# A nanobody against proteasome assembly chaperone 3

The surface that the binder covered on its target, proteasome assembly chaperone 3 from Sphaeropleales, was a patch of β-strands rich in valine, isoleucine and leucine. Polar side chains and several loops, including a stretch near the N-terminus, completed the site.

Target sequence: MSTASSSIPAGFPVAVKSVAVDIDGLATDIIINTYLDAIVLIASQLGTMGTIIQAKQDATFEGKTTFSTSVLVGKRDEPLLTVAARQLVEHANSKGITKPLLCCLAFKEHTLETVKQLLAVVKEQQLL

Starting nanobody (VHH): QVKLEESGGGLVQAGGSLRLSCAASGRTSSIFWMGWFRQTPGKERELVAAIWVPIGRTHYADSVKGRFTISRDNAKSTVYLQMNSLKPEDTAVYYCAALTVPGLKLYWGPGTQVTVSS

Folding the sequences together gives this model.
């Protein structure tokens, strides 16, 4: 360990959580890397290419908090993934988390059941 | 804060191979994801291959699985795309991209042309 300045580099996560579960009968890794100013959630099924969606809390207006999503990588015509990312950031906010969330979602099929099961695992395992 | 520069593009015959390199400079320790995209005129950029840092998990588009390999040299902050068994439909400008924390920002390189002749 080095000397006078022992600060953690900005790109180093301050917490890591992971679980392996079955979603729709497929092995799925869910990894949560918490950084100083952001959270990265990775949900990946073997052999799939993912969509990366940023979800964040908007500035509060008239006492109401709203959330926005933006697709950074991948197809923009996957509305269920956008719904998943929004629900994930809303859940995080209900737990007092205001950091933006980057959702890296790579499922073989993007269905309502897939989204439901992802959210259930995140809530049951208290990953956010 | 992060600058990306691709190299290794060029003209190659079908069935041939090329290796692309993407050198990252600046605050490279903030990078948690790097990917290769390709783009033909009139179409959106297509993600071809990606690698998650530091765990090294890789992902590929179906159209390139078994032919392309993404890899990373941690010591040099460089990502490679080994492209084998090239086809004319692989002809495109190839872009390197990186996602960073903090800020959740996506950085792009200027791109390198790959042309596969029949």
């Amino acid at each position: 360990m080095s000397t006078a300045s022992s600060s953690i580099p900005a790109g180093f996560p301050v917490a890591v959580k992971s679980v392996a579960v079955d979603i729709d009968g497929l092995a799925t890794d869910i990894i949560i890397n918490t950084y100083l100013d952001a959270i990265v959630l990775i949900a990946s099924q073997l052999g799939t290419m993912g969509t990366i969606i940023q979800a964040k809390q908007d500035a509060t207006f008239e006492g109401k908090t709203t959330f926005s999503t933006s697709v950074l990588v991948g197809k923009r015509d996957e509305p269920l993934l956008t719904v998943a990312a929004r629900q994930l950031v809303e859940h995080a906010n209900s737990k007092g988390i205001t950091k933006p969330l980057l959702c890296c979602l790579a499922f073989k099929e993007h269905t309502l059941e897939t989204v439901k099961q992802l959210l259930a695992v995140v809530k049951e395992q208290q990953l956010l | 804060q992060v600058k990306l520069e691709e190299s290794g593009g060029g003209l190659v015959q079908a069935g041939g191979s090329l290796r692309l390199s993407c050198a990252a400079s600046g605050r490279t320790s903030s990078i948690f994801w790097m990917g290769w995209f390709r783009q033909t005129p009139g179409k959106e950029r297509e993600l071809v291959a990606a690698i998650w840092v530091p765990i090294g998990r890789t992902h590929y588009a179906d159209s390139v699985k078994g032919r392309f390999t993404i890899s990373r040299d941690n010591a040099k902050s460089t990502v490679y795309l080994q492209m084998n068994s090239l086809k004319p439909e692989d002809t495109a400008v190839y872009y390197c991209a990186a996602l960073t924390v903090p800020g959740l920002k996506l950085y792009w390189g200027p791109g390198t042309q790959v042309t596969v002749s029949s």

Every structure and every effect on binding described here was computed, and none was measured. Residues are numbered sequentially along each chain, without an antibody numbering scheme.

In the starting model, all three binding loops (CDR1 to CDR3) and part of the framework met the target. Binder W33 lay against target I52 and V73, binder W52 against target I42 and C104, and binder R57 formed a salt bridge with target D29. Each design was made from the running best and compared with it.

## V101→I

Replacing valine with isoleucine at CDR3 position 101 left predicted binding about the same. Both side chains rested on target Y35, so the extra methylene found no new partner, while binder L104 lost its contact with target L102. The starting design remained the running best.

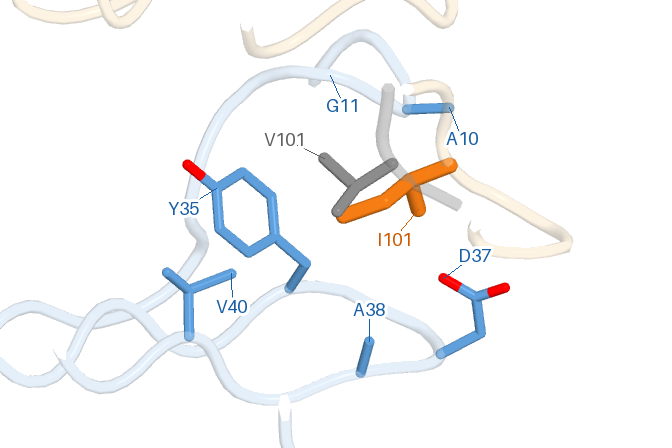
V101→I near target Y35, D37 and A38, with the old side chain in gray, the new one in orange and target residues in blue. Here and below, any dashes link polar atoms that lie close in one sampled model; only those that persist from model to model count as bonds in the text.

## S29→D/F32→V

Together, the CDR1 replacements S29→D and F32→V gave a far better predicted binder. Binder S29 had only grazed target G11, whereas the aspartate formed a backbone-to-backbone hydrogen bond with it. Binder F32 had covered target V40 and L102, and the smaller valine lay against target Y35 instead.

Elsewhere, binder W52 gained contact with target L102, binder R57 added a hydrogen bond to target S44, and binder P102 left target D37. Removing the phenyl ring may have let the tryptophan settle onto the hydrophobic strands, but neither replacement was made alone, so the gain belonged to the pair. Both were carried forward.

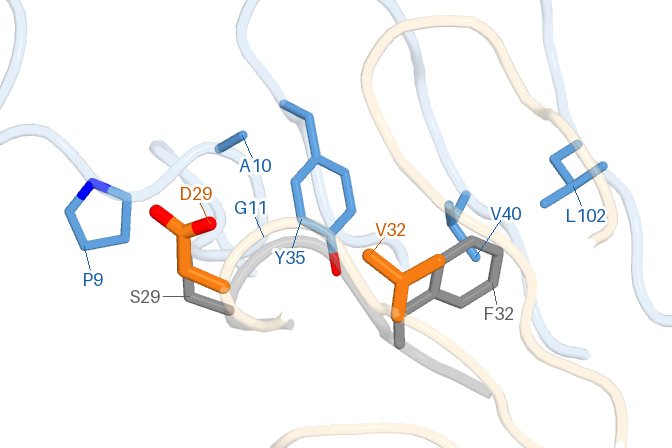
S29→D/F32→V with target G11, Y35, V40 and L102.

## S30→L

Leucine in place of S30 in CDR1 was predicted to destabilize the complex. The serine had brushed target G11, and the leucine leaned on target A10. An alanine in a loop offers little surface for burying a large hydrophobic group, which may be why the new contact did not pay. Serine was retained.

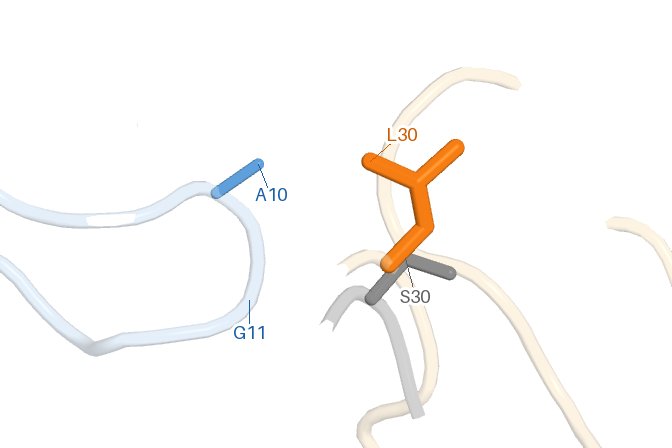
S30→L beside target A10 and G11.

## G103→T

The CDR3 replacement G103→T was predicted to stabilize the complex, and it entered the running best. The glycine backbone had made a hydrogen bond to target D37, yet the threonine had no lasting contact with the target.

Its neighbours changed partners: binder V101 gained target A38, binder P102 regained target D37, and binder L104 lost target A38. Threonine restricts the backbone much more than glycine does, so the benefit may have come from the shape of the loop.

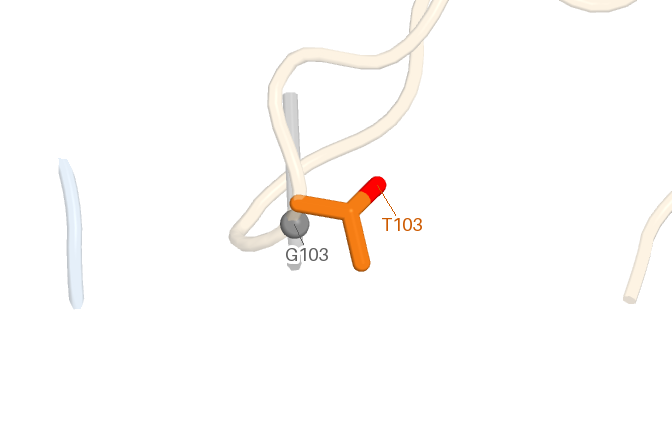
G103→T, with no target residue close enough to be drawn.

## L99→F

With phenylalanine replacing L99 in CDR3, the design was a poorer predicted binder. Leucine had sat against target I52. The ring reached both I52 and M49 of the target, but the nanobody bound in a different pose in the model. A broad, rigid ring probably did not fit the space available in the earlier arrangement, and the replacement was dropped.

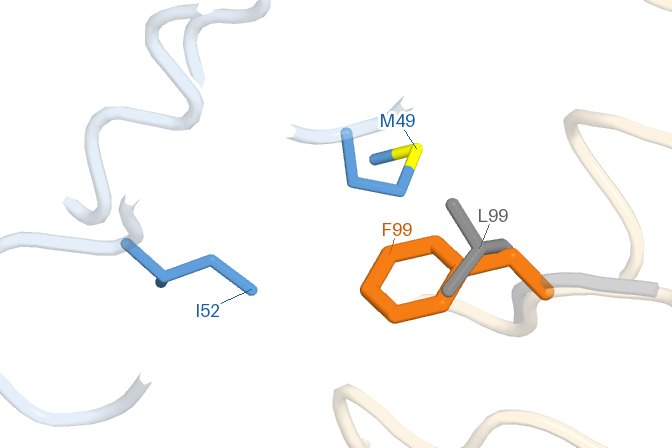
L99→F with target M49 and I52, the old binder laid onto the new pose.

## W52→F/V53→F

Putting phenylalanine at both W52 and V53 in CDR2 was predicted to destabilize the complex severely. Binder W52 had spanned target V40, I42, I52, L102 and C104, the hydrophobic centre of the site, while binder V53 had only skimmed target G11 and Y35.

The variant could not be placed reliably on the target, so it offered no new contacts to interpret. Loss of the large indole was a plausible cause, although crowding at position 53 could also have contributed. Neither replacement was kept.

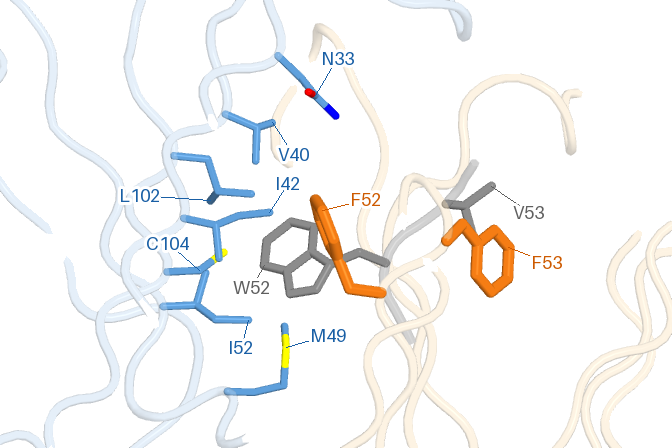
W52→F/V53→F with target V40, I42, I52, L102 and C104.

## V101→I alongside T103

Tried again on the current running best, V101→I made no appreciable difference to predicted binding. Valine now touched target Y35 and A38, and isoleucine kept both while extending to target A10 and G11. Those added contacts with small loop residues were apparently worth little, and valine stayed.

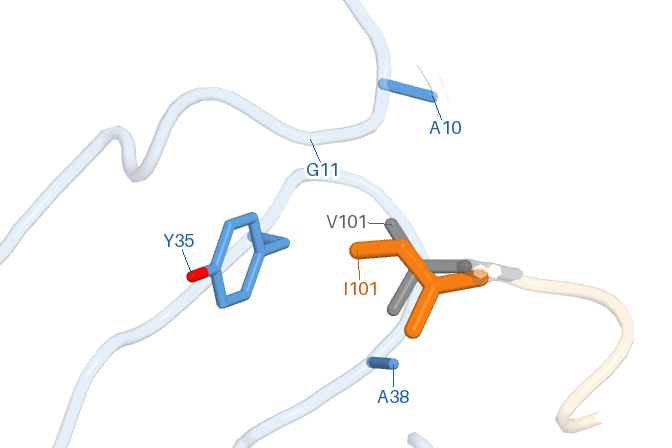
V101→I among target A10, G11, Y35 and A38.

## V101→Q

Glutamine at the same CDR3 position produced a far poorer predicted binder. Where valine had rested on target Y35 and A38, the variant had no dependable binding geometry. Since valine and isoleucine were interchangeable here, the position seemed to need a hydrophobic, β-branched side chain. A flexible amide may have lacked hydrogen-bonding partners against the ring and methyl group. The running best was unchanged.

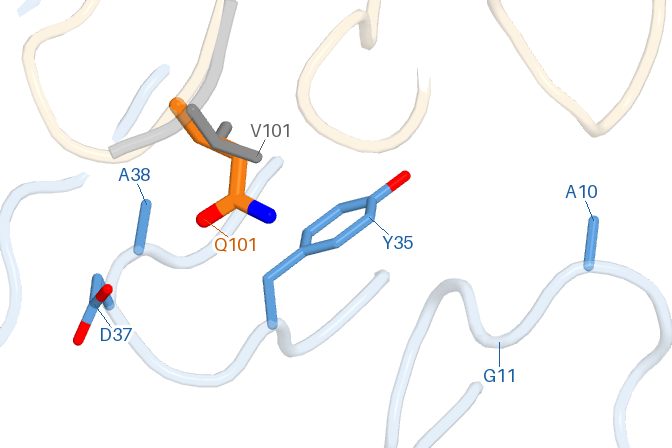
V101→Q near target Y35, D37 and A38.

## D29→W

Exchanging binder D29 in CDR1 for tryptophan was predicted to destabilize the complex. The aspartate had lain against target P9 and held its backbone hydrogen bond to target G11, whereas tryptophan made only glancing contact with target G11 and F12. The indole may have been too bulky to sit close to this N-terminal stretch, and aspartate was retained.

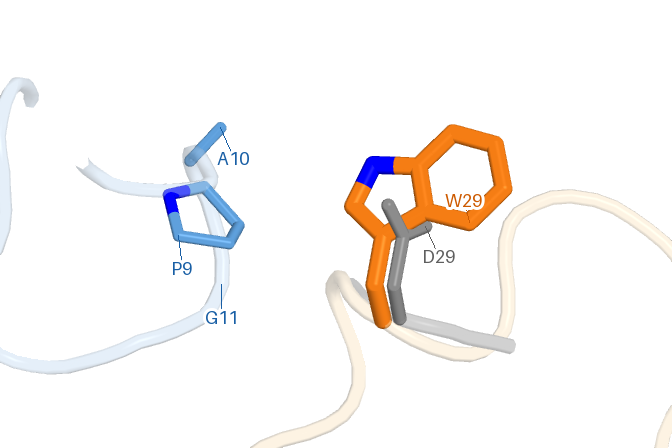
Binder D29→W beside target P9, A10 and G11.

## P54→Q

The design carrying P54→Q in CDR2 was a much poorer predicted binder. The proline had nestled against target P13. The glutamine formed a hydrogen bond to target N33, but in an altered pose. Proline probably supplied both a small nonpolar contact and a constraint on the loop bearing binder W52, which a new hydrogen bond could not make up for. It stayed in place.

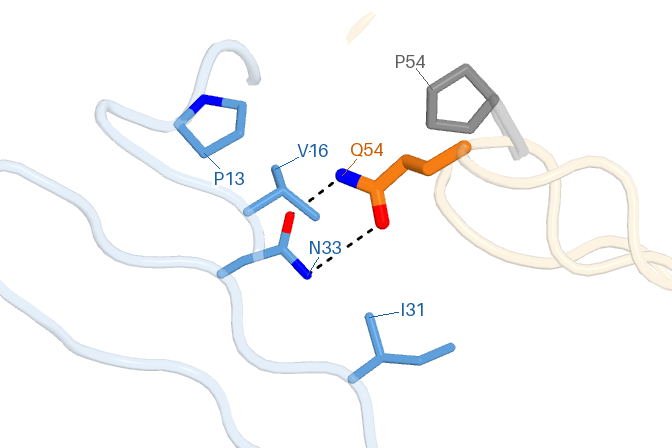
Binder P54→Q with target P13, I31 and N33, the old binder laid onto the new pose.

## S30→I

Isoleucine at CDR1 position 30 gave a poorer predicted binder and was discarded. Serine had been in marginal contact with target A10 and G11, and isoleucine pressed on A10 as leucine had. Two differently shaped hydrophobic side chains had now fared alike, suggesting that a small or polar residue suited this edge of the interface.

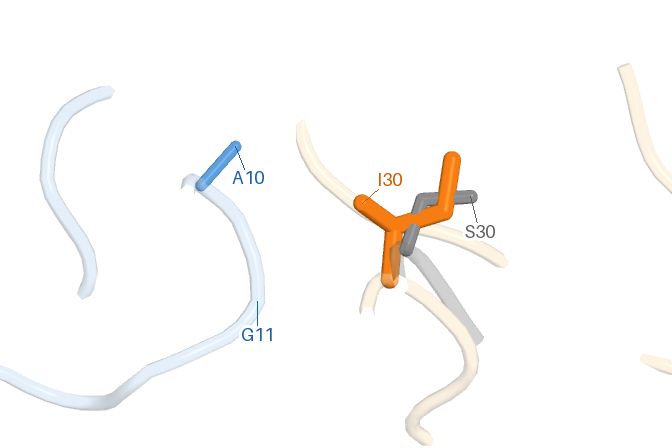
S30→I beside target A10 and G11.

## P102→T

Threonine in place of P102 in CDR3 was predicted to stabilize the complex and was carried forward. Proline had rested against target D37, while threonine only brushed target A10 and D37, so the contacts did not explain the gain. Releasing the proline's backbone constraint may have let the loop sit more comfortably.

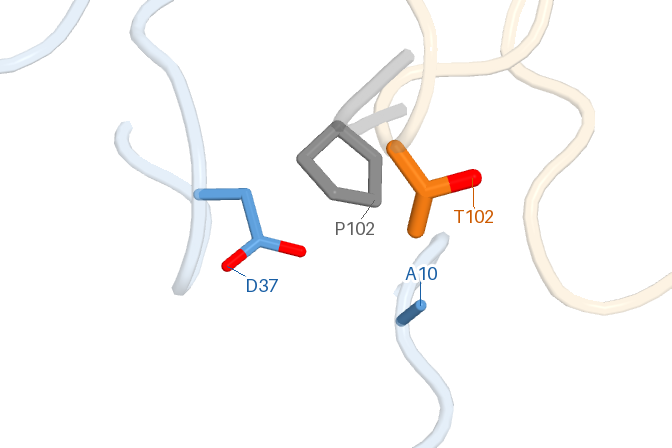
P102→T near target A10 and D37.

## L99→I

Changing L99 in CDR3 to its isomer isoleucine yielded a better predicted binder, which became the running best. The new side chain kept the contact with target I52 and added target L102. Binder F37 also regained target V73, and binder L104 gained a backbone hydrogen bond to target Q54.

Because the volume was essentially unchanged, shape was the likely cause. Branching nearer the backbone seemed to fit these aliphatic strands better than either leucine or phenylalanine had.

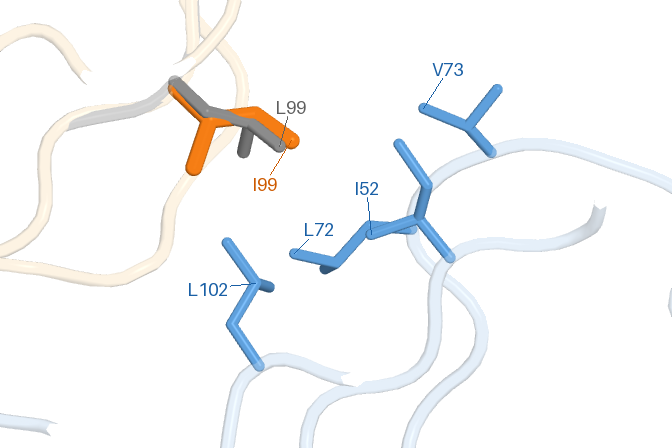
L99→I with target I52, L72, V73 and L102.

## I99→R

Arginine at that same position was predicted to destabilize the complex greatly. Isoleucine had bridged target I52 and L102, but with arginine no trustworthy arrangement of the two proteins emerged. A long, charged side chain would presumably have been costly to strip of water and bury on this nonpolar surface. Isoleucine was kept.

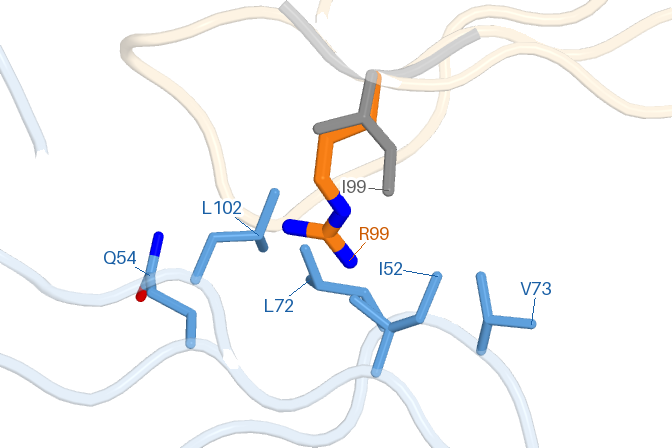
I99→R with target I52, Q54 and L102, the variant laid onto the earlier design's pose.

## D29→I

Predicted binding was essentially unchanged when binder D29 in CDR1 became isoleucine, so aspartate remained. The backbone hydrogen bond to target G11 gave way to a nonpolar contact with target F12, perhaps an even trade. Neither the charge nor that hydrogen bond therefore appeared indispensable, which fitted the idea that tryptophan had suffered from its bulk.

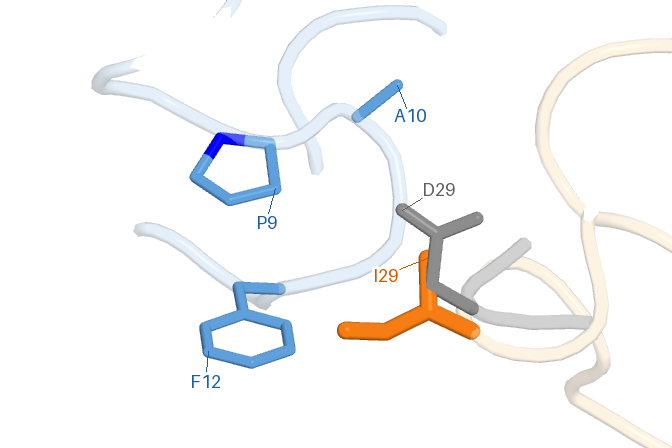
Binder D29→I near target P9, A10 and F12.

## S29→D/F32→V/L99→I/P102→T/G103→T

The best design overall combined these five replacements. It was a far better predicted binder than the starting nanobody, and its interface was modelled with confidence.

Final sequence: QVKLEESGGGLVQAGGSLRLSCAASGRTDSIVWMGWFRQTPGKERELVAAIWVPIGRTHYADSVKGRFTISRDNAKSTVYLQMNSLKPEDTAVYYCAAITVTTLKLYWGPGTQVTVSS

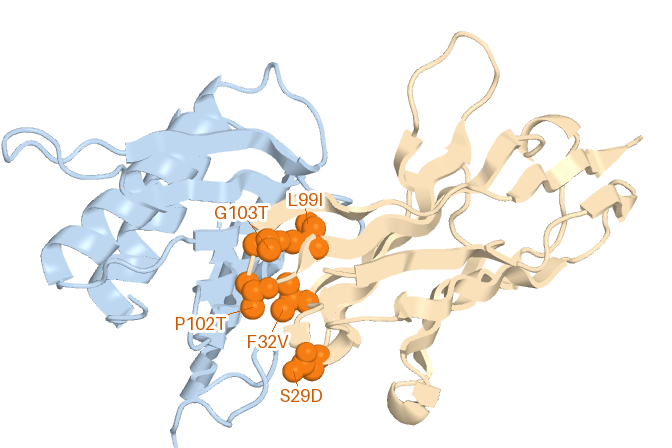
The whole final complex, with the target in pale blue, the binder in pale orange and the side chains that differ from the start as orange spheres.

## What this target wants from a binder

The predictions favored closely fitted hydrophobic side chains over the target's strands. Binder W52 covered the patch around target V40, I42 and L102, binder I99 joined it on target I52 and L102, and binder W33, F37 and L106 gathered on target V73. Polar contacts surrounded this core: binder R57 with target D29 and S44, binder H59 and K65 with the target backbone from G47 to M49, and the backbone of binder L104 with target Q54. Of these positions, only 99 was varied alone, so the roles of the others rested mainly on modelled contacts.

Against target Y35, the predictions favored valine or isoleucine at binder position 101, and valine at 32 as introduced together with aspartate at 29, where isoleucine later did equally well. Elsewhere in the binder's loops they favored serine at 30, proline at 54, and threonine at 102 and 103, although the threonines hardly met the target.

They disfavored an aromatic ring or a positive charge at binder position 99, glutamine at 54 or 101, large aliphatic residues at 30, tryptophan at 29, and paired phenylalanines at 52 and 53. Extra hydrophobic contact with the target's N-terminal stretch brought no predicted gain, whereas a closer fit on its strands did.